# Substitution analysis of a nanobody against a DUF1643 domain-containing protein from *Paenibacillus*

## Starting design and binding site

The target was a DUF1643 domain-containing protein from *Paenibacillus*, a family named for a domain of unknown function. The binder was a nanobody, a single antibody domain that contacts its target mainly through three loops, CDR1 to CDR3. Both chains are numbered sequentially from their first residue.

Target sequence: MKQGAMFDSERKYRYLLTREWDITRPKLLYIMLNPSTANESSEDQTSRQCLFFANKFQYGSLEVVNLYSLRSTDPKRLKESLIDPVGLETDKYIIEAALRADRVVIAWGEKHFFNKRDKKVME

Starting nanobody sequence: QVQLVESGGGLVQAGGSLRLSCVVSGSVSYILEAGWYRQAPGKQRELVAAILLNGRTNYVDSVKGRFTISKDNAKKTVYLQMNSLKPEDTADYFCNLLLLGRGLSEVWGQGTQVTVSS

Computed backbone of the complex, before any changes:
């Protein structure tokens, strides 16, 4: 499996997470609220779940972008931070990933966007 | 503020055709995805067709070869051409946009009813 991530120079912002295991299959894009702890070489619970569903539904690659690219474990603190939570390149990475994708899934907040398109096939 | 108005639903005999329209009003920077969803009574809302920013399309298996999603950027309109309609296509059909502008937002129309009689 080919793995990658794109950060700013200080690694405070994760703009993109990439995983590729079958280039002959479609590419899935997740748009999330903020980054999980996964990076170019490690997975967390969130990224493992995304990989599982992408493979189950016959995708061959996964990209993850975020509305707020600042790395944080508490989404509620994004609005109260003195640090820019979005990141300078966030919209660029969202648009470029959307141009590469075969499918887009919103996976932020209550998860209702995460499952709305294929909810009946996810068990 | 962005609003969606669907039209083109109605009553049609099995084997017939309808064309749904979704007119987008307001100022929009990027439409990352536009789609048609449907909901039959007592059922969950399901994706029918989507068209992405790059022009790629996705369809639920039950409508492949029968339905075609398209867009007209000049008219700010998203279409669903529905051919060879079946009674199981009976549902409320909803237009949906995923927008990137000042943040990410999702906008839904109020829906248009499609009824396919046998």
């Amino acid at each position: 499996m080919k793995q990658g991530a794109m950060f700013d120079s200080e690694r405070k912002y994760r703009y993109l997470l990439t995983r590729e295991w079958d280039i002959t299959r479609p590419k899935l894009l997740y748009i999330m609220l903020n980054p999980s702890t996964a990076n170019e070489s490690s997975e967390d619970q969130t990224s493992r779940q995304c990989l599982f569903f992408a493979n189950k539904f016959q995708y061959g690659s996964l990209e993850v972008v975020n509305l707020y690219s600042l790395r944080s474990t508490d989404p509620k603190r994004l609005k109260e931070s003195l640090i820019d939570p979005v990141g300078l390149e966030t919209d660029k990475y969202i648009i470029e990933a959307a141009l590469r994708a075969d499918r887009v899934v919103i996976a932020w907040g209550e998860k209702h966007f995460f499952n709305k398109r294929d909810k009946k096939v996810m068990e | 503020q962005v609003q969606l108005v669907e039209s083109g639903g109605g009553l049609v005999q099995a084997g017939g055709s309808l064309r749904l329209s979704c007119v987008v009003s307001g100022s929009v920077s990027y439409i990352l995805e536009a789609g048609w969803y449907r909901q039959a009574p007592g059922k969950q809302r399901e994706l029918v067709a989507a068209i992405l920013l790059n022009g790629r399309t996705n369809y639920v298996d039950s409508v492949k070869g029968r339905f075609t999603i398209s867009k007209d950027n000049a008219k700010k309109t998203v279409y669903l051409q529905m051919n060879s309609l079946k009674p199981e296509d009976t549902a409320d059909y909803f237009c949906n946009l995923l927008l990137l502008g000042r943040g990410l937002s999702e906008v839904w129309g109020q829906g248009t009813q499609v009824t396919v009689s046998s």

Everything said here about structure or binding was computed, not measured, and whether any of these designs binds in reality is unknown.

In the starting model, the nanobody sat across a target helix (T90 to R100), the loop after it (A101, D102) and neighboring strands (R103, V104, I106). From CDR1, binder Y30 lay against target I95. In CDR2, L52 covered D102, R103 and V104, L53 rested on L99, and R56 formed a salt bridge with D102. The side chain of N54 hydrogen-bonded to the backbone of L99 and A101, and that of N58 to the backbone of D102. In CDR3, L98 met I106, L100 lay among D91, I94 and I95, L104 touched L67 and W108, and E106 lay against F113.

Each mutant below is compared with the parent sequence, meaning the best design up to that point.

## The start of CDR3 and the CDR2 loop

Incorporating N96T was predicted to boost affinity by a large margin. Residue 96 opens CDR3, and neither asparagine nor threonine made a lasting contact with the target. The differences appeared elsewhere: binder Y37 gained a hydrogen bond to the backbone of target R117, and E106 gained a salt bridge with the same arginine. The benefit may therefore have been indirect, since the contacts of residue 96 itself do not explain it. N96T was carried forward into the parent sequence.

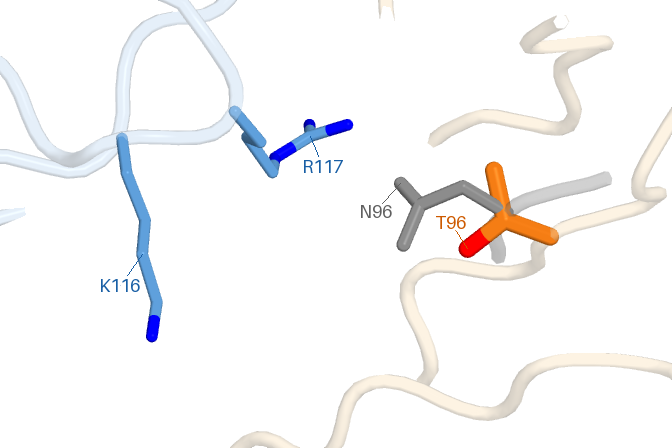
Close-up of N96T, with the old side chain in gray, the new one in orange and target residues K116 and R117 in blue. Only one of the repeated predictions is pictured each time, with dashes for its possible hydrogen bonds; the discussion ignores those that don't recur across predictions.

Within the binder, the N54G change was predicted to decrease affinity for the target. N54, in CDR2, had hydrogen-bonded to the backbone of L99 and A101. Glycine has no side chain to do this, and only grazed A98 and L99. The pose also shifted: L53 gained contact with A98, while Y37 lost its contacts with R117. Losing the polar anchor probably contributed, though the shift blurs the cause. The parent sequence kept N54.

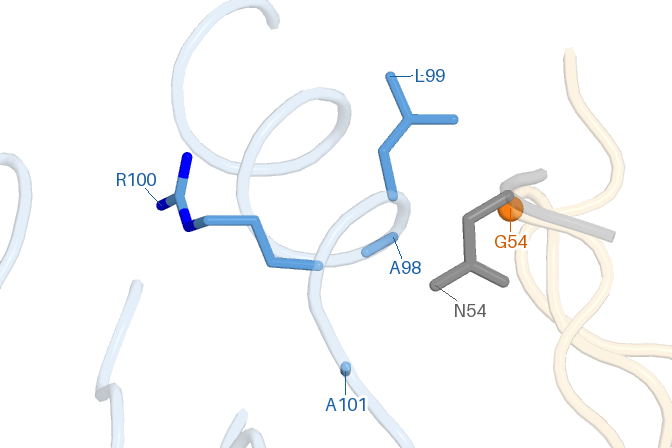
Close-up of N54G, with target residues A98, L99, R100 and A101.

With L52M in place, the binder was predicted to bind the target less readily. L52 had touched A101, D102, R103 and V104 from CDR2. Methionine kept all of these except A101, while L104 gained contact with I31. Both side chains are hydrophobic, and so small a change in contacts does not clearly account for the result. L52 was retained.

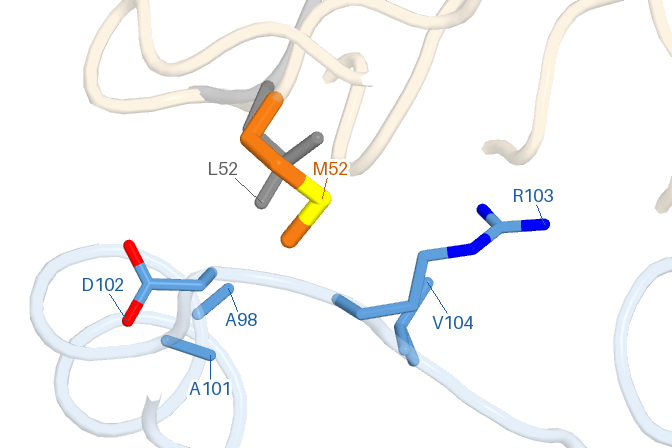
Close-up of L52M, with target residues A98, A101, D102, R103 and V104.

## The CDR3 tip against the target helix

On this prediction, L100Y made binding stronger. L100 had rested on D91, I94 and I95 of the target helix. Tyrosine kept that contact and added a hydrogen bond to D91. L104 also reached I31, while Y37 lost its contacts with R117 and L52 lost R103. A plausible reading is that tyrosine suits this spot because its ring can cover the isoleucines while its hydroxyl serves the neighboring aspartate. L100Y joined N96T in the parent sequence.

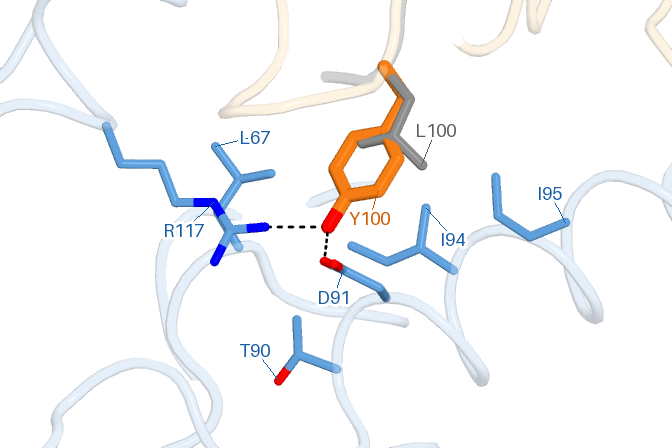
Close-up of L100Y, with the old binder laid onto the new pose and target residues L67, T90, D91, I94, I95 and R117.

Incorporating R102G was predicted to leave affinity about the same. R102 lies further along CDR3 and made no lasting contact with the target, and neither did glycine. The large, charged side chain was probably doing little at the interface. The parent sequence kept R102.

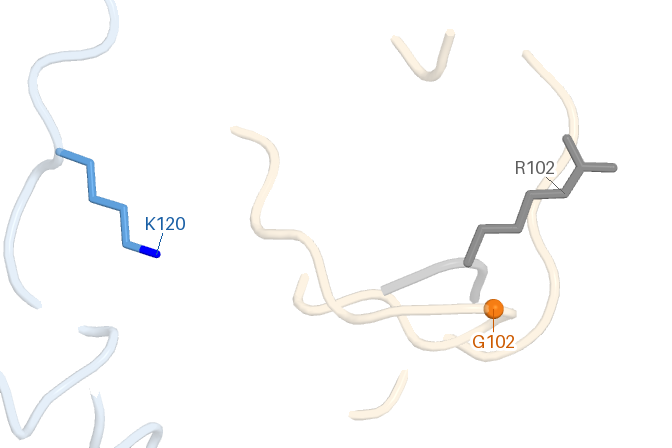
Close-up of R102G, with target residue K120.

## CDR1 and CDR2 together

Within the binder, the S29G, L52M and N54G changes were together predicted to increase affinity for the target. S29, in CDR1, made no lasting contact before or after substitution. L52 had by then been touching only D102, whereas M52 spanned A98, A101, D102, R103 and V104. G54 again gave up the hydrogen bonds of N54. In CDR1, L32 gained contact with A98, and E33 gained a salt bridge with R103 and contact with V104. These gains may have outweighed the lost hydrogen bonds, but the mutant does not show which substitution was responsible. L52M and N54G had each been predicted to weaken binding in an earlier parent that lacked Y100, so their effects appear to depend on context. All three substitutions entered the parent sequence.

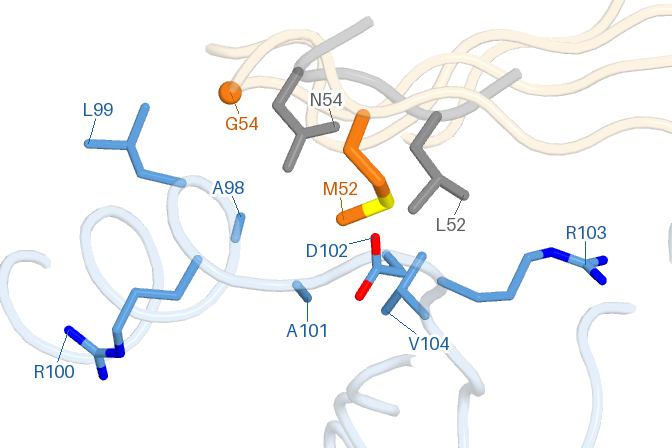
Close-up of L52M and N54G, with target residues A98, L99, R100, A101, D102, R103 and V104.

## The hydrophobic face of CDR3

With L104Y in place, the binder was predicted to bind the target less readily. L104 had filled a largely hydrophobic patch formed by I31, L67, I106 and W108. Tyrosine kept all of these but I31. Elsewhere, Y37 lost a hydrogen bond to R103 and Y100 lost contact with I95. The larger, more polar side chain may have fitted this patch less well. L104 stayed.

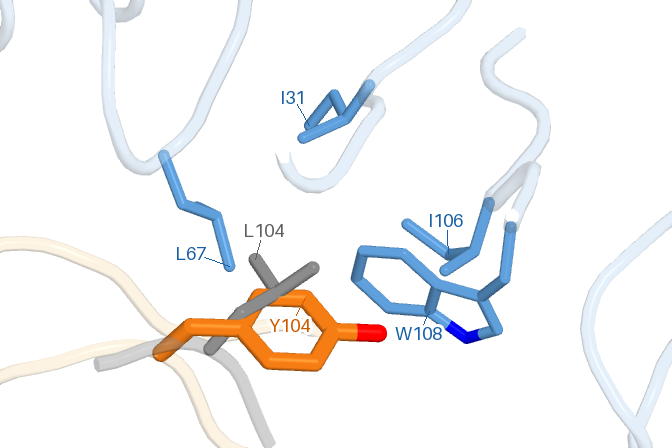
Close-up of L104Y, with target residues I31, L67, I106 and W108.

On this prediction, T96S, L97R and L104A together made binding much weaker. T96 had by now come to rest on R117, which S96 only grazed. L97 had grazed R117 too, and R97 made no lasting contact. A104 kept L67 but lost I31, I106 and W108, and M52 lost A98. Alanine was probably too small to fill the patch, though the three effects cannot be separated. The parent sequence was unchanged.

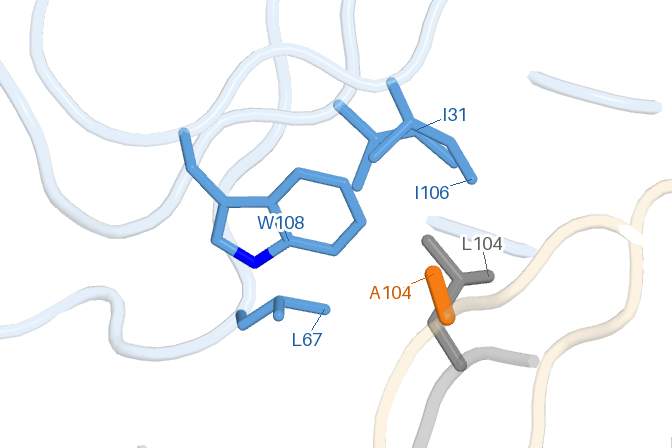
Close-up of L104A, with target residues I31, L67, I106 and W108.

Incorporating L98P was predicted to reduce affinity sharply. L98 had lain against V104 and I106 from CDR3. For the proline mutant, the model gave no reliable placement, so its contacts cannot be read. Proline restricts the backbone, which may have disturbed the loop as well as removing leucine's hydrophobic side chain. L98 was kept.

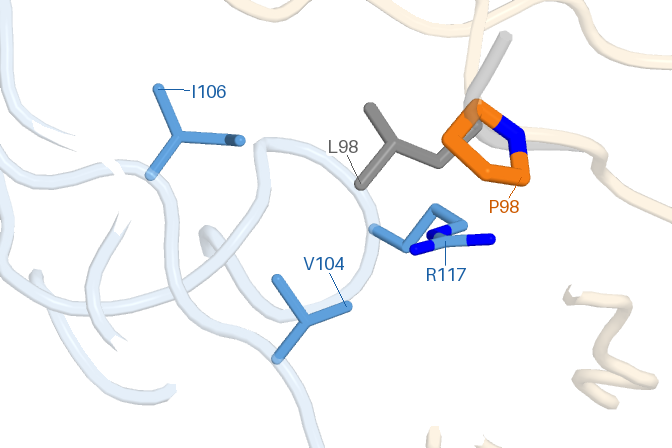
Close-up of L98P, with the variant laid onto the earlier design's pose and target residues V104, I106 and R117.

## CDR1 and its neighbors in CDR2 and CDR3

Within the binder, the L32Y, N58R and T96W changes were together predicted to decrease affinity for the target by a large margin. In the parent, L32 touched A98, the side chain of N58 hydrogen-bonded to the backbone of D102, and T96 lay against R117. The mutant's position on the target was too uncertain to interpret. All three replacements were bulkier, so crowding is a possible cause, but none can be singled out. The parent sequence stood.

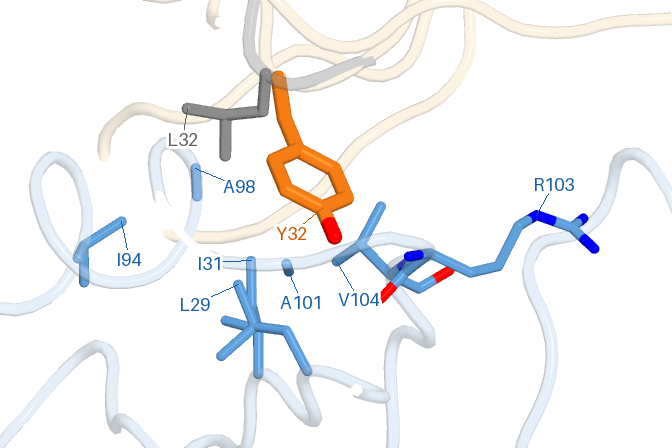
Close-up of L32Y, with the variant laid onto the earlier design's pose and target residues L29, I31, I94, A98, A101, R103 and V104.

With E33I in place, the binder was predicted to bind the target far less readily. E33, in CDR1, had formed salt bridges with R103 and R117 and touched V104. No dependable pose was found for the mutant. Isoleucine carries no charge, so the likely cost was the loss of a negative partner for the two arginines. E33 was retained.

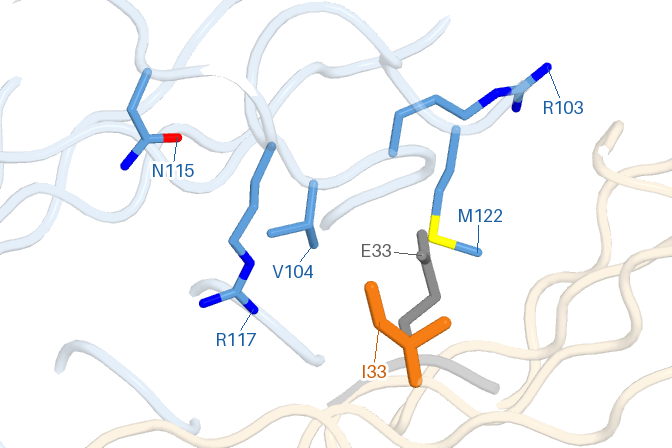
Close-up of E33I, with target residues R103, V104, N115, R117 and M122.

On this prediction, L53W, G54Y and T96W together made binding much weaker. L53 had rested on A98 and L99, G54 had only grazed the same pair, and T96 had met R117. The model did not settle on a trustworthy arrangement. Three large aromatic side chains may have been too much for close-fitting positions, although their separate effects are unknown. None was carried forward.

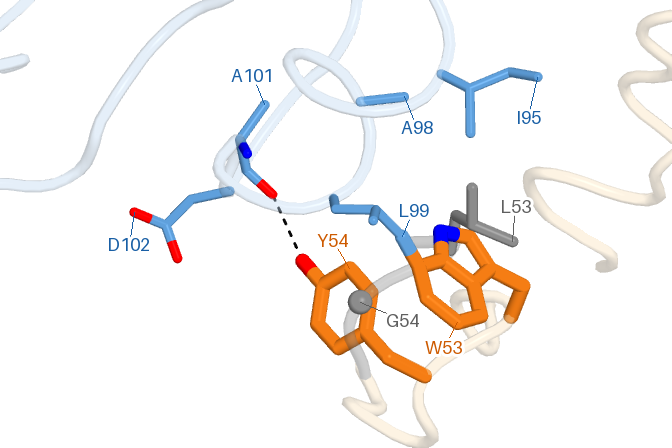
Close-up of L53W and G54Y, with target residues I95, A98, L99, A101 and D102.

Incorporating L32Y, E33Q and G54K was predicted to reduce affinity sharply. The parent had L32 on A98, E33 bridging R103 and R117, and G54 close to A98 and L99. The binding pose again could not be assigned with confidence. Glutamine is polar but uncharged and cannot form E33's salt bridges, which may explain part of the loss; the shares of the other two substitutions remain unresolved. The parent sequence did not change.

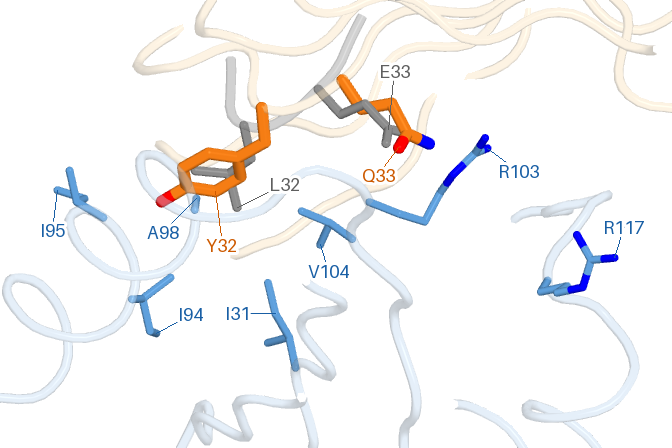
Close-up of L32Y and E33Q, with target residues I31, I94, I95, A98, R103, V104 and R117.

## Residue 96 and the arginine-facing side

Within the binder, the T96N change was predicted to leave affinity for the target about the same. T96 had rested on R117, while N96 only grazed it. In this parent, that contact seems to have mattered little, even though N96T had brought a large predicted gain in the starting design. T96 was kept.

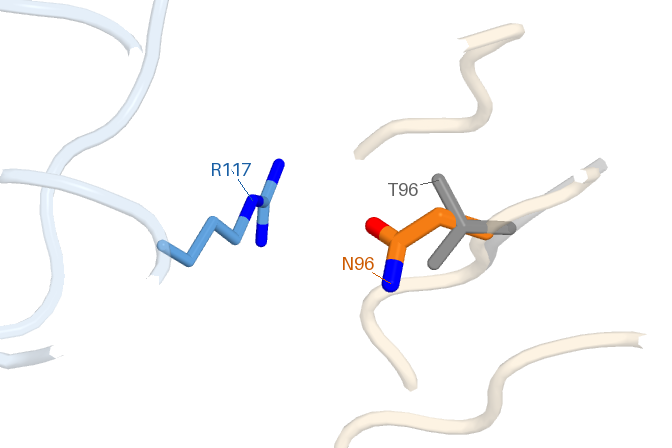
Close-up of T96N, with target residue R117.

With M52L, T96N and E106F in place, the binder was predicted to bind the target far less readily. M52 had covered A98, A101, D102, R103 and V104. E106 had lain against K116 and R117, its side chain hydrogen-bonding to the backbone of R117. The mutant's placement was unreliable. T96N alone had made no clear difference, so the loss more likely involved M52L, E106F or the combination; phenylalanine lacks the negative charge that suits a lysine and an arginine. The parent sequence remained in place.

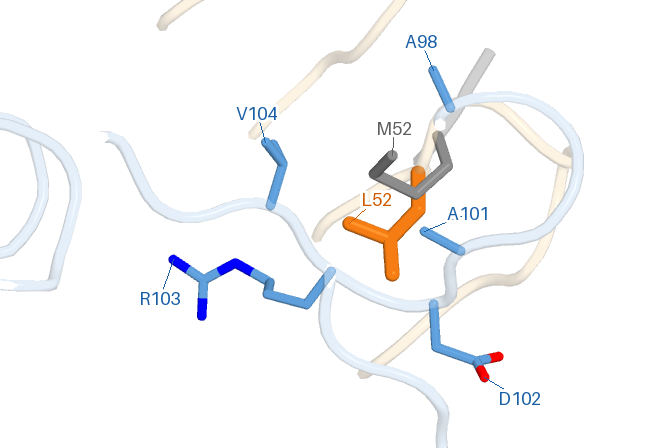
Close-up of M52L, with the variant laid onto the earlier design's pose and target residues A98, A101, D102, R103 and V104.

On this prediction, E33D, G35A and L98W together made binding much weaker. E33 had bridged R103 and R117, L98 had covered V104 and I106, and G35 had made no lasting contact. No firm pose emerged. Aspartate keeps the charge on a shorter side chain, while tryptophan is much larger than leucine, so reach and bulk are both possible causes. The mutant cannot distinguish them, and the parent sequence was kept.

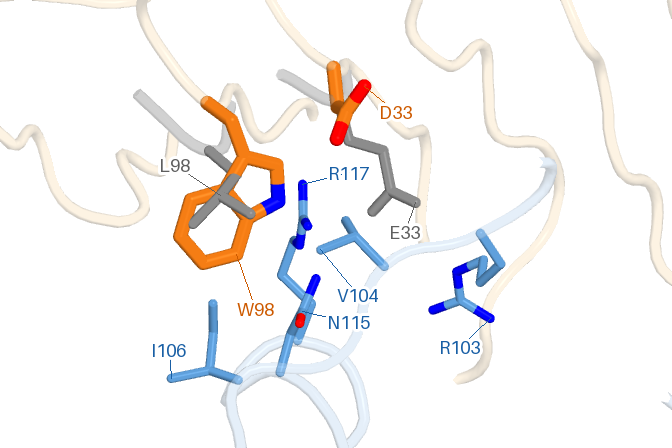
Close-up of E33D and L98W, with the variant laid onto the earlier design's pose and target residues R103, V104, I106, N115 and R117.

Incorporating T96D was predicted to reduce affinity sharply. T96 had rested on R117, and a negative charge might have been expected to suit that arginine. The model, however, found no reliable pose, and the parent's contacts do not explain the size of the loss. T96 stayed.

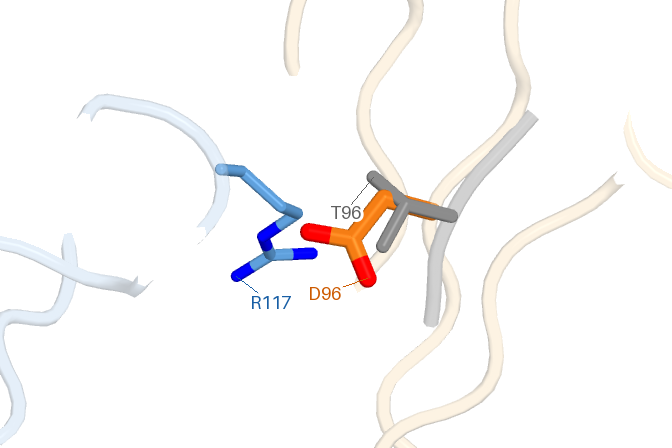
Close-up of T96D, with the variant laid onto the earlier design's pose and target residue R117.

## The polar edge of CDR2

Within the binder, the R56N change was predicted to leave affinity for the target about the same. R56 had formed a salt bridge with D102 and hydrogen-bonded to the backbone of R100. Asparagine replaced the salt bridge with a hydrogen bond to D102, and its side chain bonded to the backbone of both R100 and A101. E33 also gained contact with R103. The new polar contacts probably compensated for the lost charge. The parent sequence kept R56.

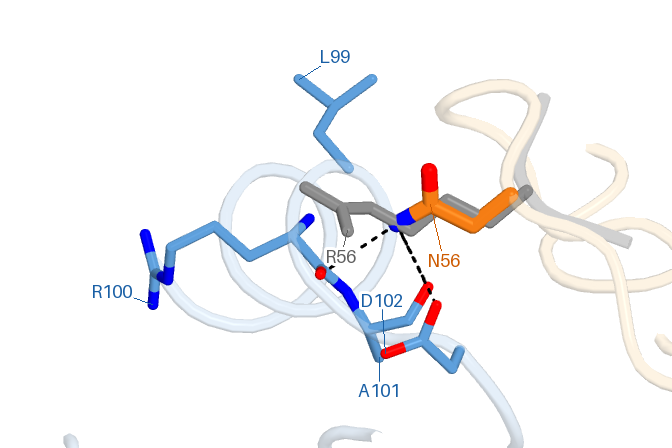
Close-up of R56N, with target residues L99, R100, A101 and D102.

## The final complex

The best design overall was the parent sequence carrying N96T, L100Y, S29G, L52M and N54G. It was predicted to bind far more strongly than the starting design, in a pose modelled with confidence.

Final nanobody sequence: QVQLVESGGGLVQAGGSLRLSCVVSGSVGYILEAGWYRQAPGKQRELVAAIMLGGRTNYVDSVKGRFTISKDNAKKTVYLQMNSLKPEDTADYFCTLLLYGRGLSEVWGQGTQVTVSS

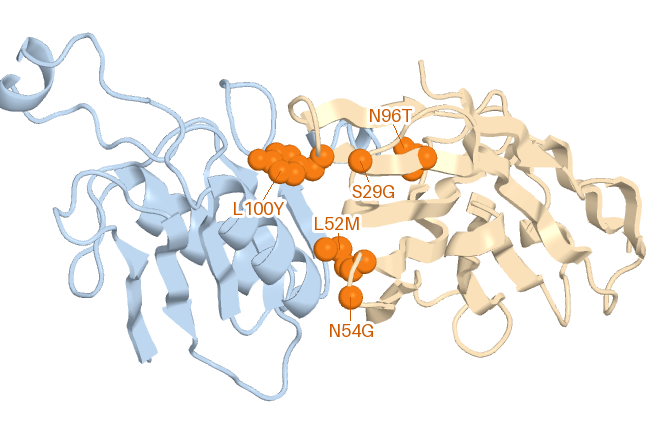
The whole final complex, with the target in pale blue, the binder in pale orange and the side chains that differ from the start as orange spheres.

## What this target wants from a binder

The predictions favor a hydrophobic core with charged and polar contacts around it. In CDR3, they favor leucine at 104, facing I31, L67, I106 and W108: tyrosine was predicted to be worse, and alanine failed as part of a combination. Leucine is also favored at 98, against V104 and I106, where proline was strongly disfavored and tryptophan appeared only in a failed combination. At 100, tyrosine is favored for pairing an aromatic ring with a hydrogen bond to D91.

Around R103 and R117, the predictions favor glutamate at 33. Isoleucine was strongly disfavored, and glutamine and aspartate each appeared in failed combinations. Acidic E106 also suits K116 and R117, though its replacement was tested only alongside other changes. Negative charge is not welcome everywhere on this side, as aspartate at 96 was strongly disfavored. Threonine or asparagine was tolerated there in the later parent.

In CDR2, a polar side chain at 56 that can engage D102 is favored, whether arginine or asparagine. Methionine at 52 and glycine at 54 are favored only in the context of the final design, since each looked unfavorable alone in an earlier parent. Bulky replacements at 32, 53, 54, 58 and 96 are best treated with caution: every combination containing them was predicted to do much worse, but none was tested alone.